Client: My target is a Spo0E family aspartyl-phosphate phosphatase from Paenibacillus, possibly just one domain, and I have a 94-residue minibinder.

Target: MANLNYLQHRIELARAELHKIAEERDNLLHPEVLEHSEQLDLWLNQYNQELRLHGTRKKPIVHTIGLSESI

Starting binder: SMEYEEAVKVIRRKVYRTAFGLYGDKEDAEIIADSVFLALKKLSEELVMALLRSALLPDPKEFLKDARDHFKKNVPPSEDRKKAIAYLEEMINN

Computed backbone of the complex, before any changes:
């Protein structure tokens, strides 16, 4: 979809900016690094939400693992 | 250390966001993030700081593989380790 292409482009831009800030700050726990990492994650989550709406994600094994814990 | 504690929290948040992005379910994402968090607490500070770089910079699938490999190599066998690895492998193969 055109929305996926747009989101992919935004992800690429956000990733490049994150790498630039990470190099400049020389500290991965710097607030600017963490802020840009969070912004990248927001774009990635929107992209994955679009993929889920198109039915390409399988159900996680979370409840299967939980069943073995509750036996 | 304070730096270690913050790194663990940052990595947990990354796992949560990754799981929520893949599955769209807050309860599943919390369960997965908590399971991975328990395994993270068994890693040395050096390994947690190395994983922090992986969590923040490469794409999520590379991070998930790196976390799984660190747990397999460096965390003693336990139910917490088994669950964390199983969740990571499910997300990798999604």
């Amino acid at each position: 979809m055109a929305n996926l292409n747009y989101l992919q482009h935004r992800i690429e831009l956000a990733r490049a900016e994150l790498h630039k800030i990470a190099e400049e700050r020389d500290n991965l726990l710097h607030p600017e690094v963490l802020e840009h990492s969070e912004q990248l994650d927001l774009w990635l989550n929107q992209y994955n939400q679009e993929l889920r709406l198109h039915g390409t994600r399988k159900k996680p094994i979370v409840h299967t693992i939980g069943l073995s814990e509750s036996i | 250390s304070m730096e270690y504690e913050e790194a663990v929290k940052v990595i947990r948040r990354k796992v949560y966001r990754t799981a929520f992005g893949l599955y769209g379910d807050k309860e599943d994402a919390e369960i997965i993030a908590d399971s991975v968090f328990l395994a993270l607490k068994k890693l040395s500070e050096e390994l947690v700081m190395a994983l922090l770089r992986s969590a923040l910079l490469p794409d999520p699938k590379e991070f998930l593989k790196d976390a799984r490999d660190h747990f397999k190599k460096n965390v003693p066998p336990s139910e917490d380790r088994k669950k964390a690895i199983a969740y990571l492998e499910e997300m990798i193969n999604n």

Where is the site?

Consultant: It spans the target's helical stretches from R15 to R52, including the loop at L28 and L29, and continues from T56 to H63. All structures and binding changes here come from computer prediction, not measurement.

Client: The first step changes K to Q at position 14 and Y to M at 23. K14 salt-bridges target D41, and Y23 rests on target P60. Does the binder stick better?

Consultant: No, predicted binding is far worse, and no reliable complex emerges. Losing the salt bridge may matter, but the two changes cannot be separated.

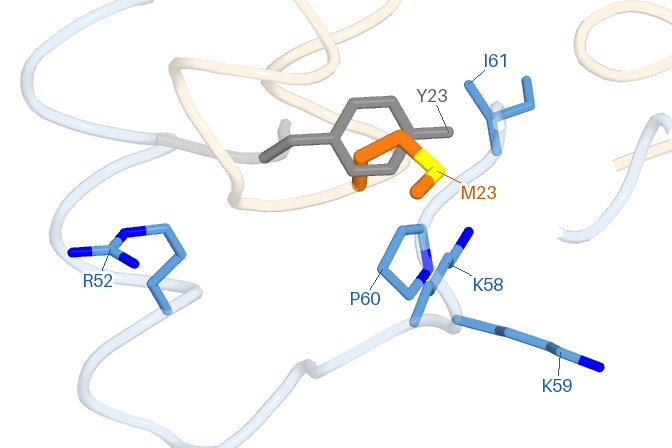
Y to M at position 23 near target K58, K59 and P60, with the old side chain gray, the new orange and target residues blue. Only one of the repeated predictions is pictured each time, with dashes for its possible hydrogen bonds; the text counts only contacts that most of the models share.

Client: Does E to K at position 90 at least match the parent? E90 lies against target P60 and I61.

Consultant: No, it is predicted to fall short. K90 meets target I61 and I65, while binder Y23 leaves target P60. Lysine may sit poorly near this positively charged loop.

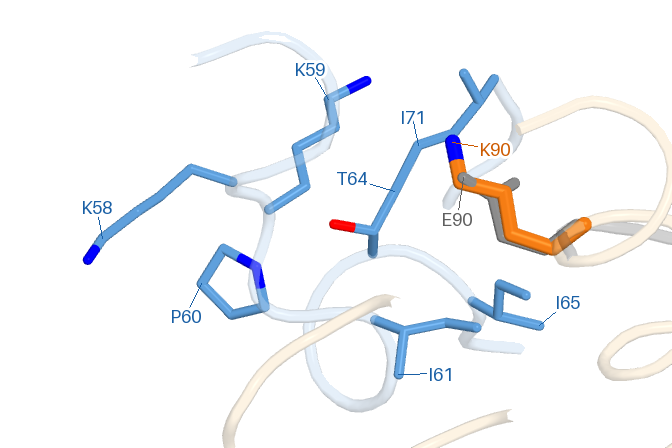
E to K at position 90, with target P60, I61 and I65.

Client: Take L to F at position 22, which touches target R57, with E to A at 90, beside target P60 and I61. Is affinity gained or lost?

Consultant: Gained, in the prediction, so this becomes the parent. F22 reaches target N48 as well as R57, while A90 makes no lasting contact. The broader ring plausibly helps, though removing the glutamate may too.

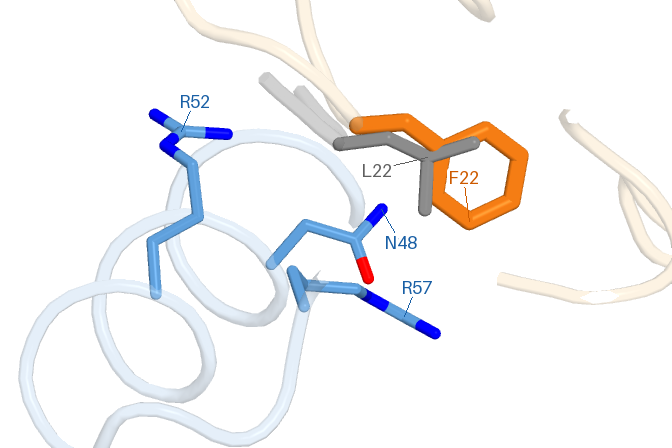
L to F at position 22, with target N48, R52 and R57.

Client: R17 contacts target E38 and salt-bridges D41, while L52 sits on target L28 and L29. Do R to E at position 17 and L to Q at 52 push affinity up or down?

Consultant: Sharply down, as modelled, with no dependable pose. Likely causes are an acid facing acids and a polar group facing leucines.

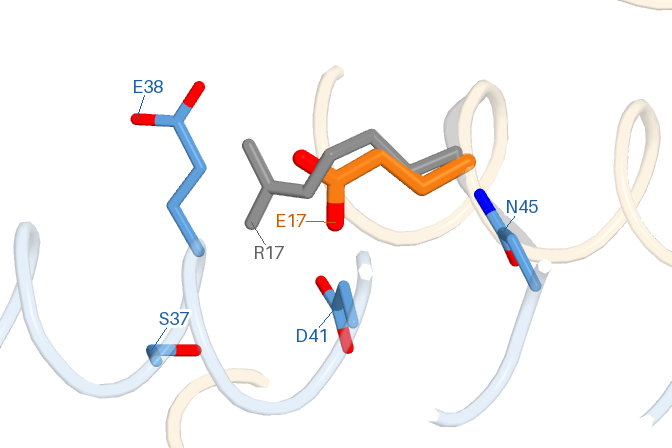
R to E at position 17, overlaid on the parent's pose, with target E38 and D41.

Client: Is G to F at position 21 an upgrade? The glycine's backbone hydrogen-bonds to target R52.

Consultant: No, a predicted downgrade. F21 lies against target L44, N45 and N48, but that hydrogen bond goes and binder F22 loses its contacts. The bulk probably displaces its neighbor.

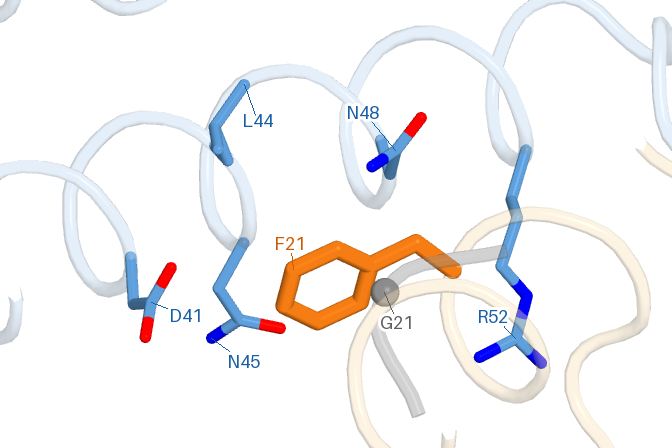
G to F at position 21, with target L44, N45, N48 and R52.

Client: Do F to S at position 22 and R to Y at 53 make a poorer binder? F22 covers target N48 and R57, and R53 touches target L28.

Consultant: Yes, poorer by prediction. Y53 keeps L28, but S22 only grazes target R52 and K58, suggesting serine is too small to replace the ring.

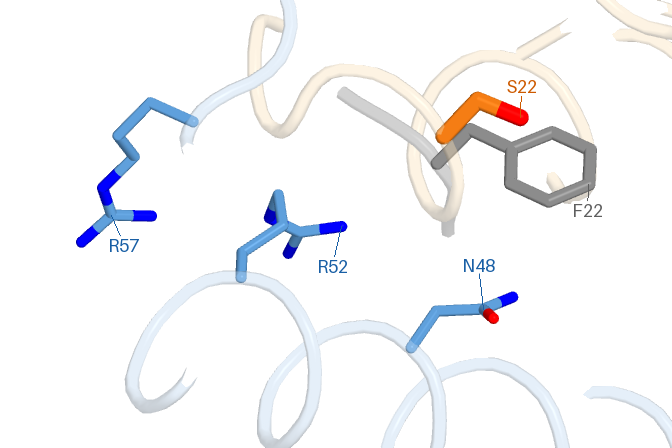
F to S at position 22, with target N48, R52 and R57.

Client: What about F to M at position 22, again the ring on target N48 and R57, with E to M at 89, which has no regular contact? Does binding improve?

Consultant: No, modelled binding worsens. M22 just brushes target N48 and R52, and M89 stays clear. A flexible chain seems a poor substitute for a flat ring.

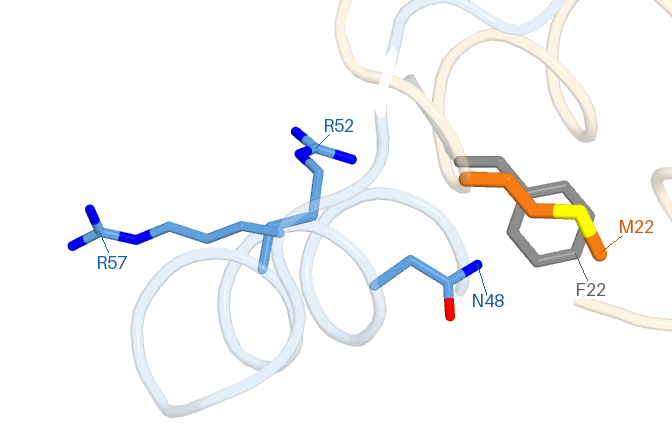
F to M at position 22, with target N48, R52 and R57.

Client: Y23 touches target K59 and P60, and I32 touches target V62. Do Y to I at position 23 and I to R at 32 hold the parent's level?

Consultant: Yes, they roughly match it in the prediction, and the parent stays. The pose shifts, I23 skims target R52, and R32 finds no stable partner. The contacts don't explain why these losses are tolerated.

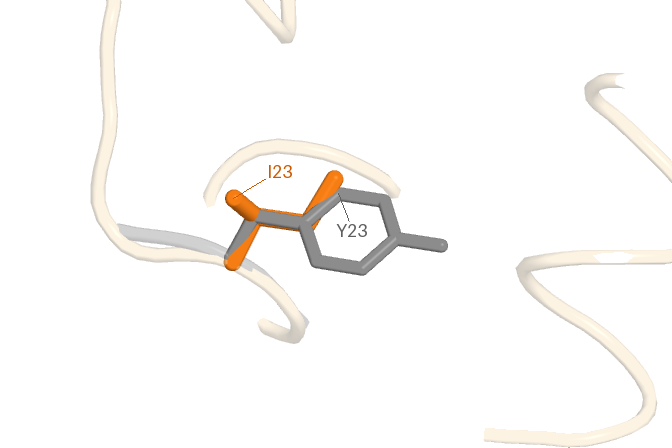
Y to I at position 23, with the parent overlaid on the new pose and no target residue near enough to draw.

Client: L57 rests on target L18 and H19, and binder P60 on target L44. Do L to E at position 57 and P to F at 60 gain or lose affinity?

Consultant: They lose a great deal of predicted affinity. F60 still meets L44, and E57 holds H19 but drops L18. A charge on that greasy patch is a likely cost, though replacing proline could also disturb the helix.

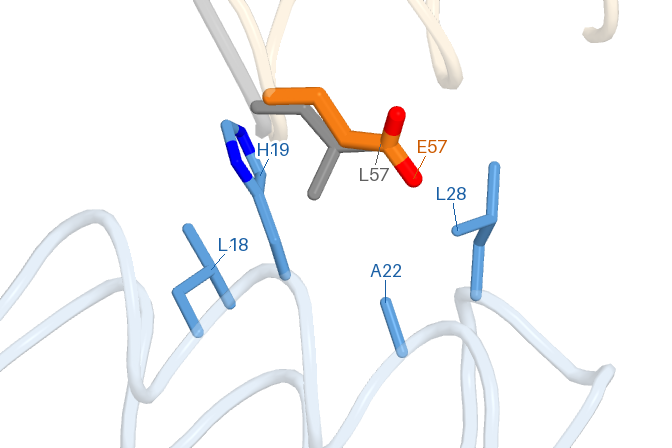
L to E at position 57, with target L18, H19 and A22.

Client: Which way does affinity move with G to A at position 21 and F to Q at 22? The old pair holds target R52 by the backbone, and N48 and R57 by the ring.

Consultant: Far down, the prediction says. A21 keeps the hydrogen bond and adds target N45 and N48, but Q22 scarcely reaches R52. The missing ring is again a suspect.

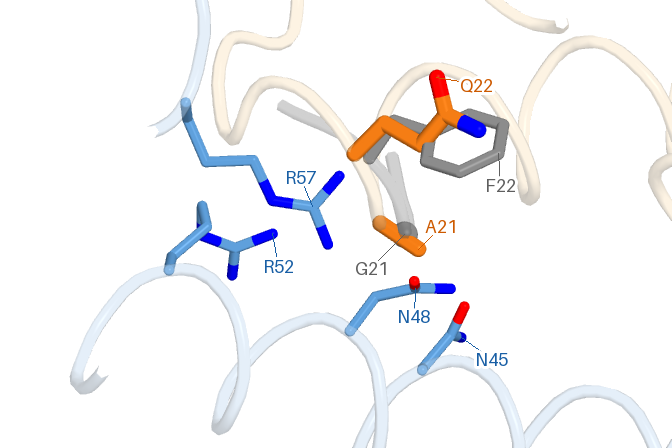
G to A at position 21 and F to Q at 22, with target N45, N48, R52 and R57.

Client: Are F to D at position 20 and D to T at 59 an upgrade? F20 grazes target N45 and R52, and D59 grazes target R15.

Consultant: Yes, a predicted upgrade, and the new parent. Both contacts stay faint, while binder L57 gains a backbone hydrogen bond to target H19. Aspartate may suit nearby R52, but the cause is unclear.

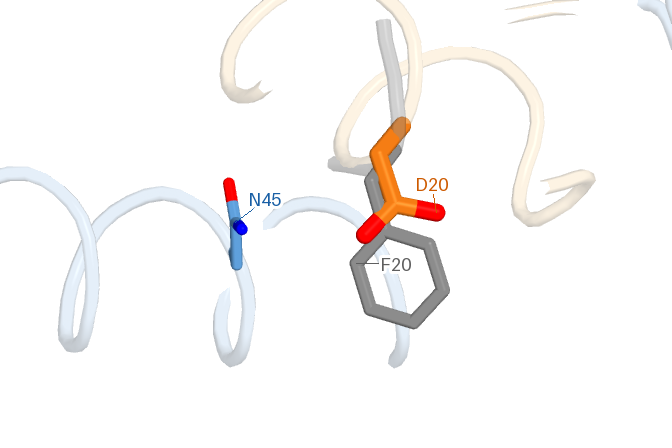
F to D at position 20, with target N45.

Client: Is the binder poorer with P to N at position 60 and A to L at 90? Its P60 sits on target L44, and A90 hardly touches target I65.

Consultant: Yes, it is expected to be poorer. L90 settles on I65, but N60 only skims target D41 and L44, and binder R17 loses its salt bridge to target E38. Proline's nonpolar ring may be missed.

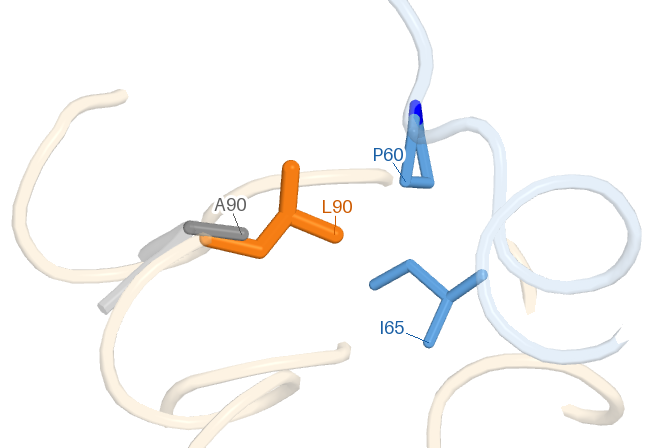
A to L at position 90, with target P60 and I65.

Client: Does A to V at position 90 alone, from that light touch on target I65, improve binding?

Consultant: No, computed binding stays about where it was, so alanine remains. V90 contacts target I61 and I65, but extra packing here apparently adds little.

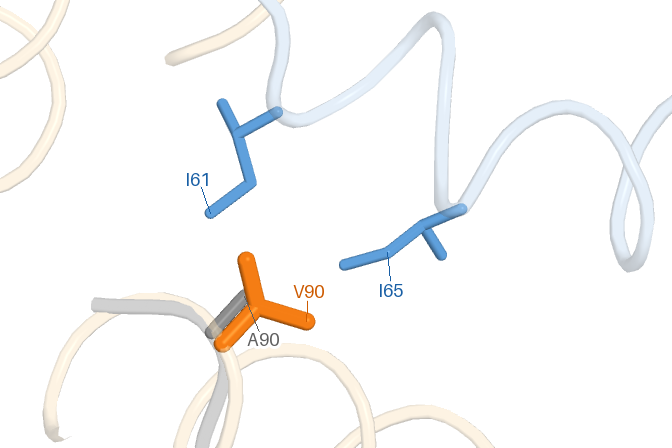
A to V at position 90, with target I61 and I65.

Client: N94 brushes target R57 and K58. Is N to D at position 94 at least as good as the parent?

Consultant: No, it falls short in the prediction, although D94 forms a salt bridge with R57. The contacts don't account for the drop.

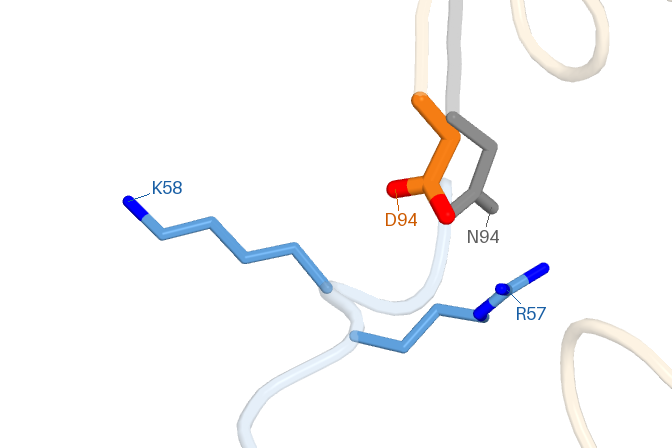
N to D at position 94, with target R57 and K58.

Client: Does L to N at position 57 lose or gain affinity? The leucine lies on target L18, H19 and A22, with a backbone hydrogen bond to H19.

Consultant: It loses heavily, as modelled. N57 gives up all of those and merely grazes target R15. This change stands alone, and suggests the patch needs a hydrophobic partner.

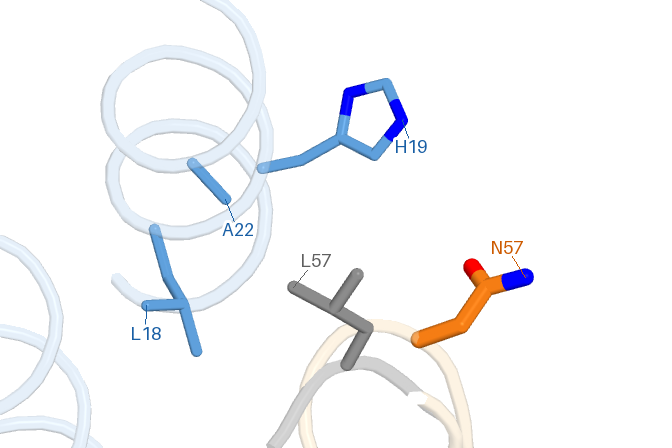
L to N at position 57, with target L18, H19 and A22.

Client: E6 lies against target L29. Does E to L at position 6 send affinity up or down?

Consultant: Up, by prediction, and it is carried forward. L6 keeps that contact, binder E3 joins it, and binder D20 gains a backbone hydrogen bond to target R52. Leucine probably suits the oily L29 better than an acid does.

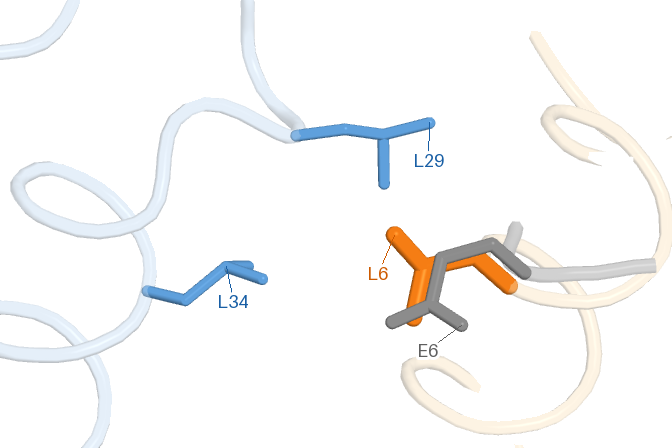
E to L at position 6, with target L29 and L34.

Client: Are D to F at position 20 and A to E at 90 an upgrade? D20's backbone bonds to target R52, and A90 has no settled contact.

Consultant: No, a large predicted downgrade. F20 keeps the bond and E90 skims target V62, while binder F22 loses target N48 and binder N94 loses its hydrogen bonds. Both changes restore starting residues, and either could be responsible.

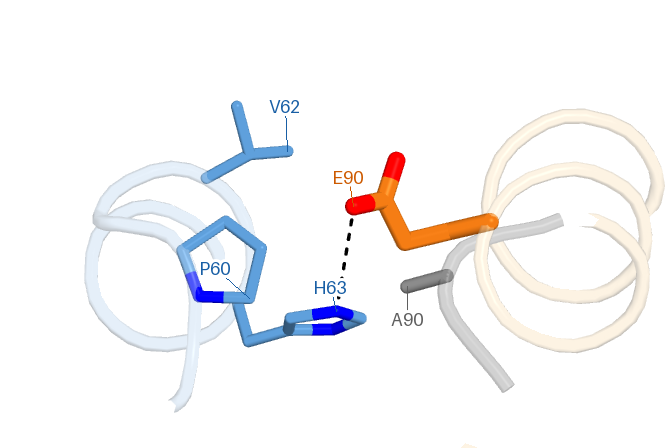
A to E at position 90, with target P60, V62 and H63.

Client: Do P to A at position 58 and A to E at 90 give a poorer binder? P58 grazes target R15, and A90 stands mostly clear.

Consultant: Yes, much poorer in the prediction, with no credible pose. Two large drops now share E90, which implicates it, though proline may also be needed to shape the binder's loop.

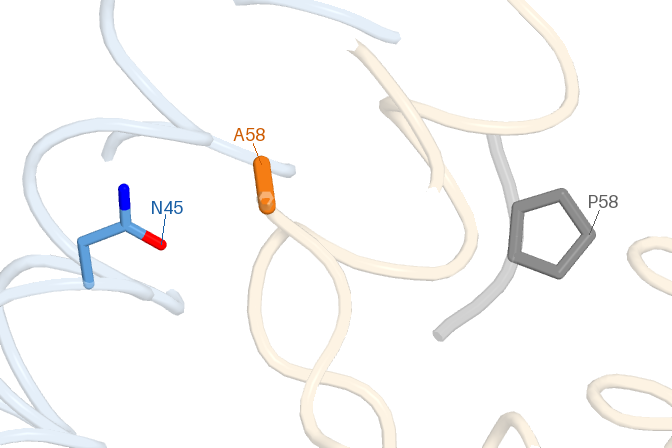
P to A at position 58, overlaid on the parent's pose, with target N45.

Client: Which design is best overall?

Consultant: The one carrying L6, D20, F22, T59 and A90. It is predicted to bind far better than the start, with a confidently modelled interface.

Final binder: SMEYELAVKVIRRKVYRTADGFYGDKEDAEIIADSVFLALKKLSEELVMALLRSALLPTPKEFLKDARDHFKKNVPPSEDRKKAIAYLEAMINN

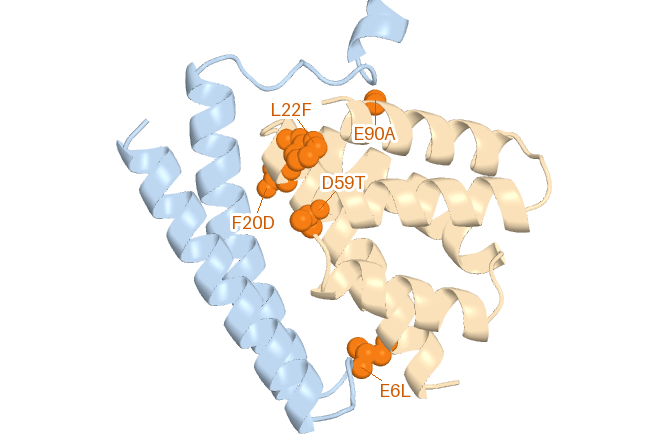
The whole final complex, target pale blue and binder pale orange, with side chains that differ from the start as orange spheres.

Client: So what does this target want?

Consultant: The predictions favor hydrophobic binder side chains on its leucines: L57 on target L18 and H19, and L6, V10, L52 and L56 around target L28, L29 and L34. They favor positive K14 and R17 opposite target E38 and D41, glycine at 21 bonding to target R52, an aromatic ring at 22 over target N48 and R57, and proline at 60 on target L44. Aspartate at 20 and a small uncharged residue at 90 also fit. Much of this rests on paired changes, and V10 and L56 are never varied.

They disfavor polar residues at 57, bulk at 21, charge at 90 and an acid at 17 or 94. An added contact, even a salt bridge, does not guarantee better predicted binding.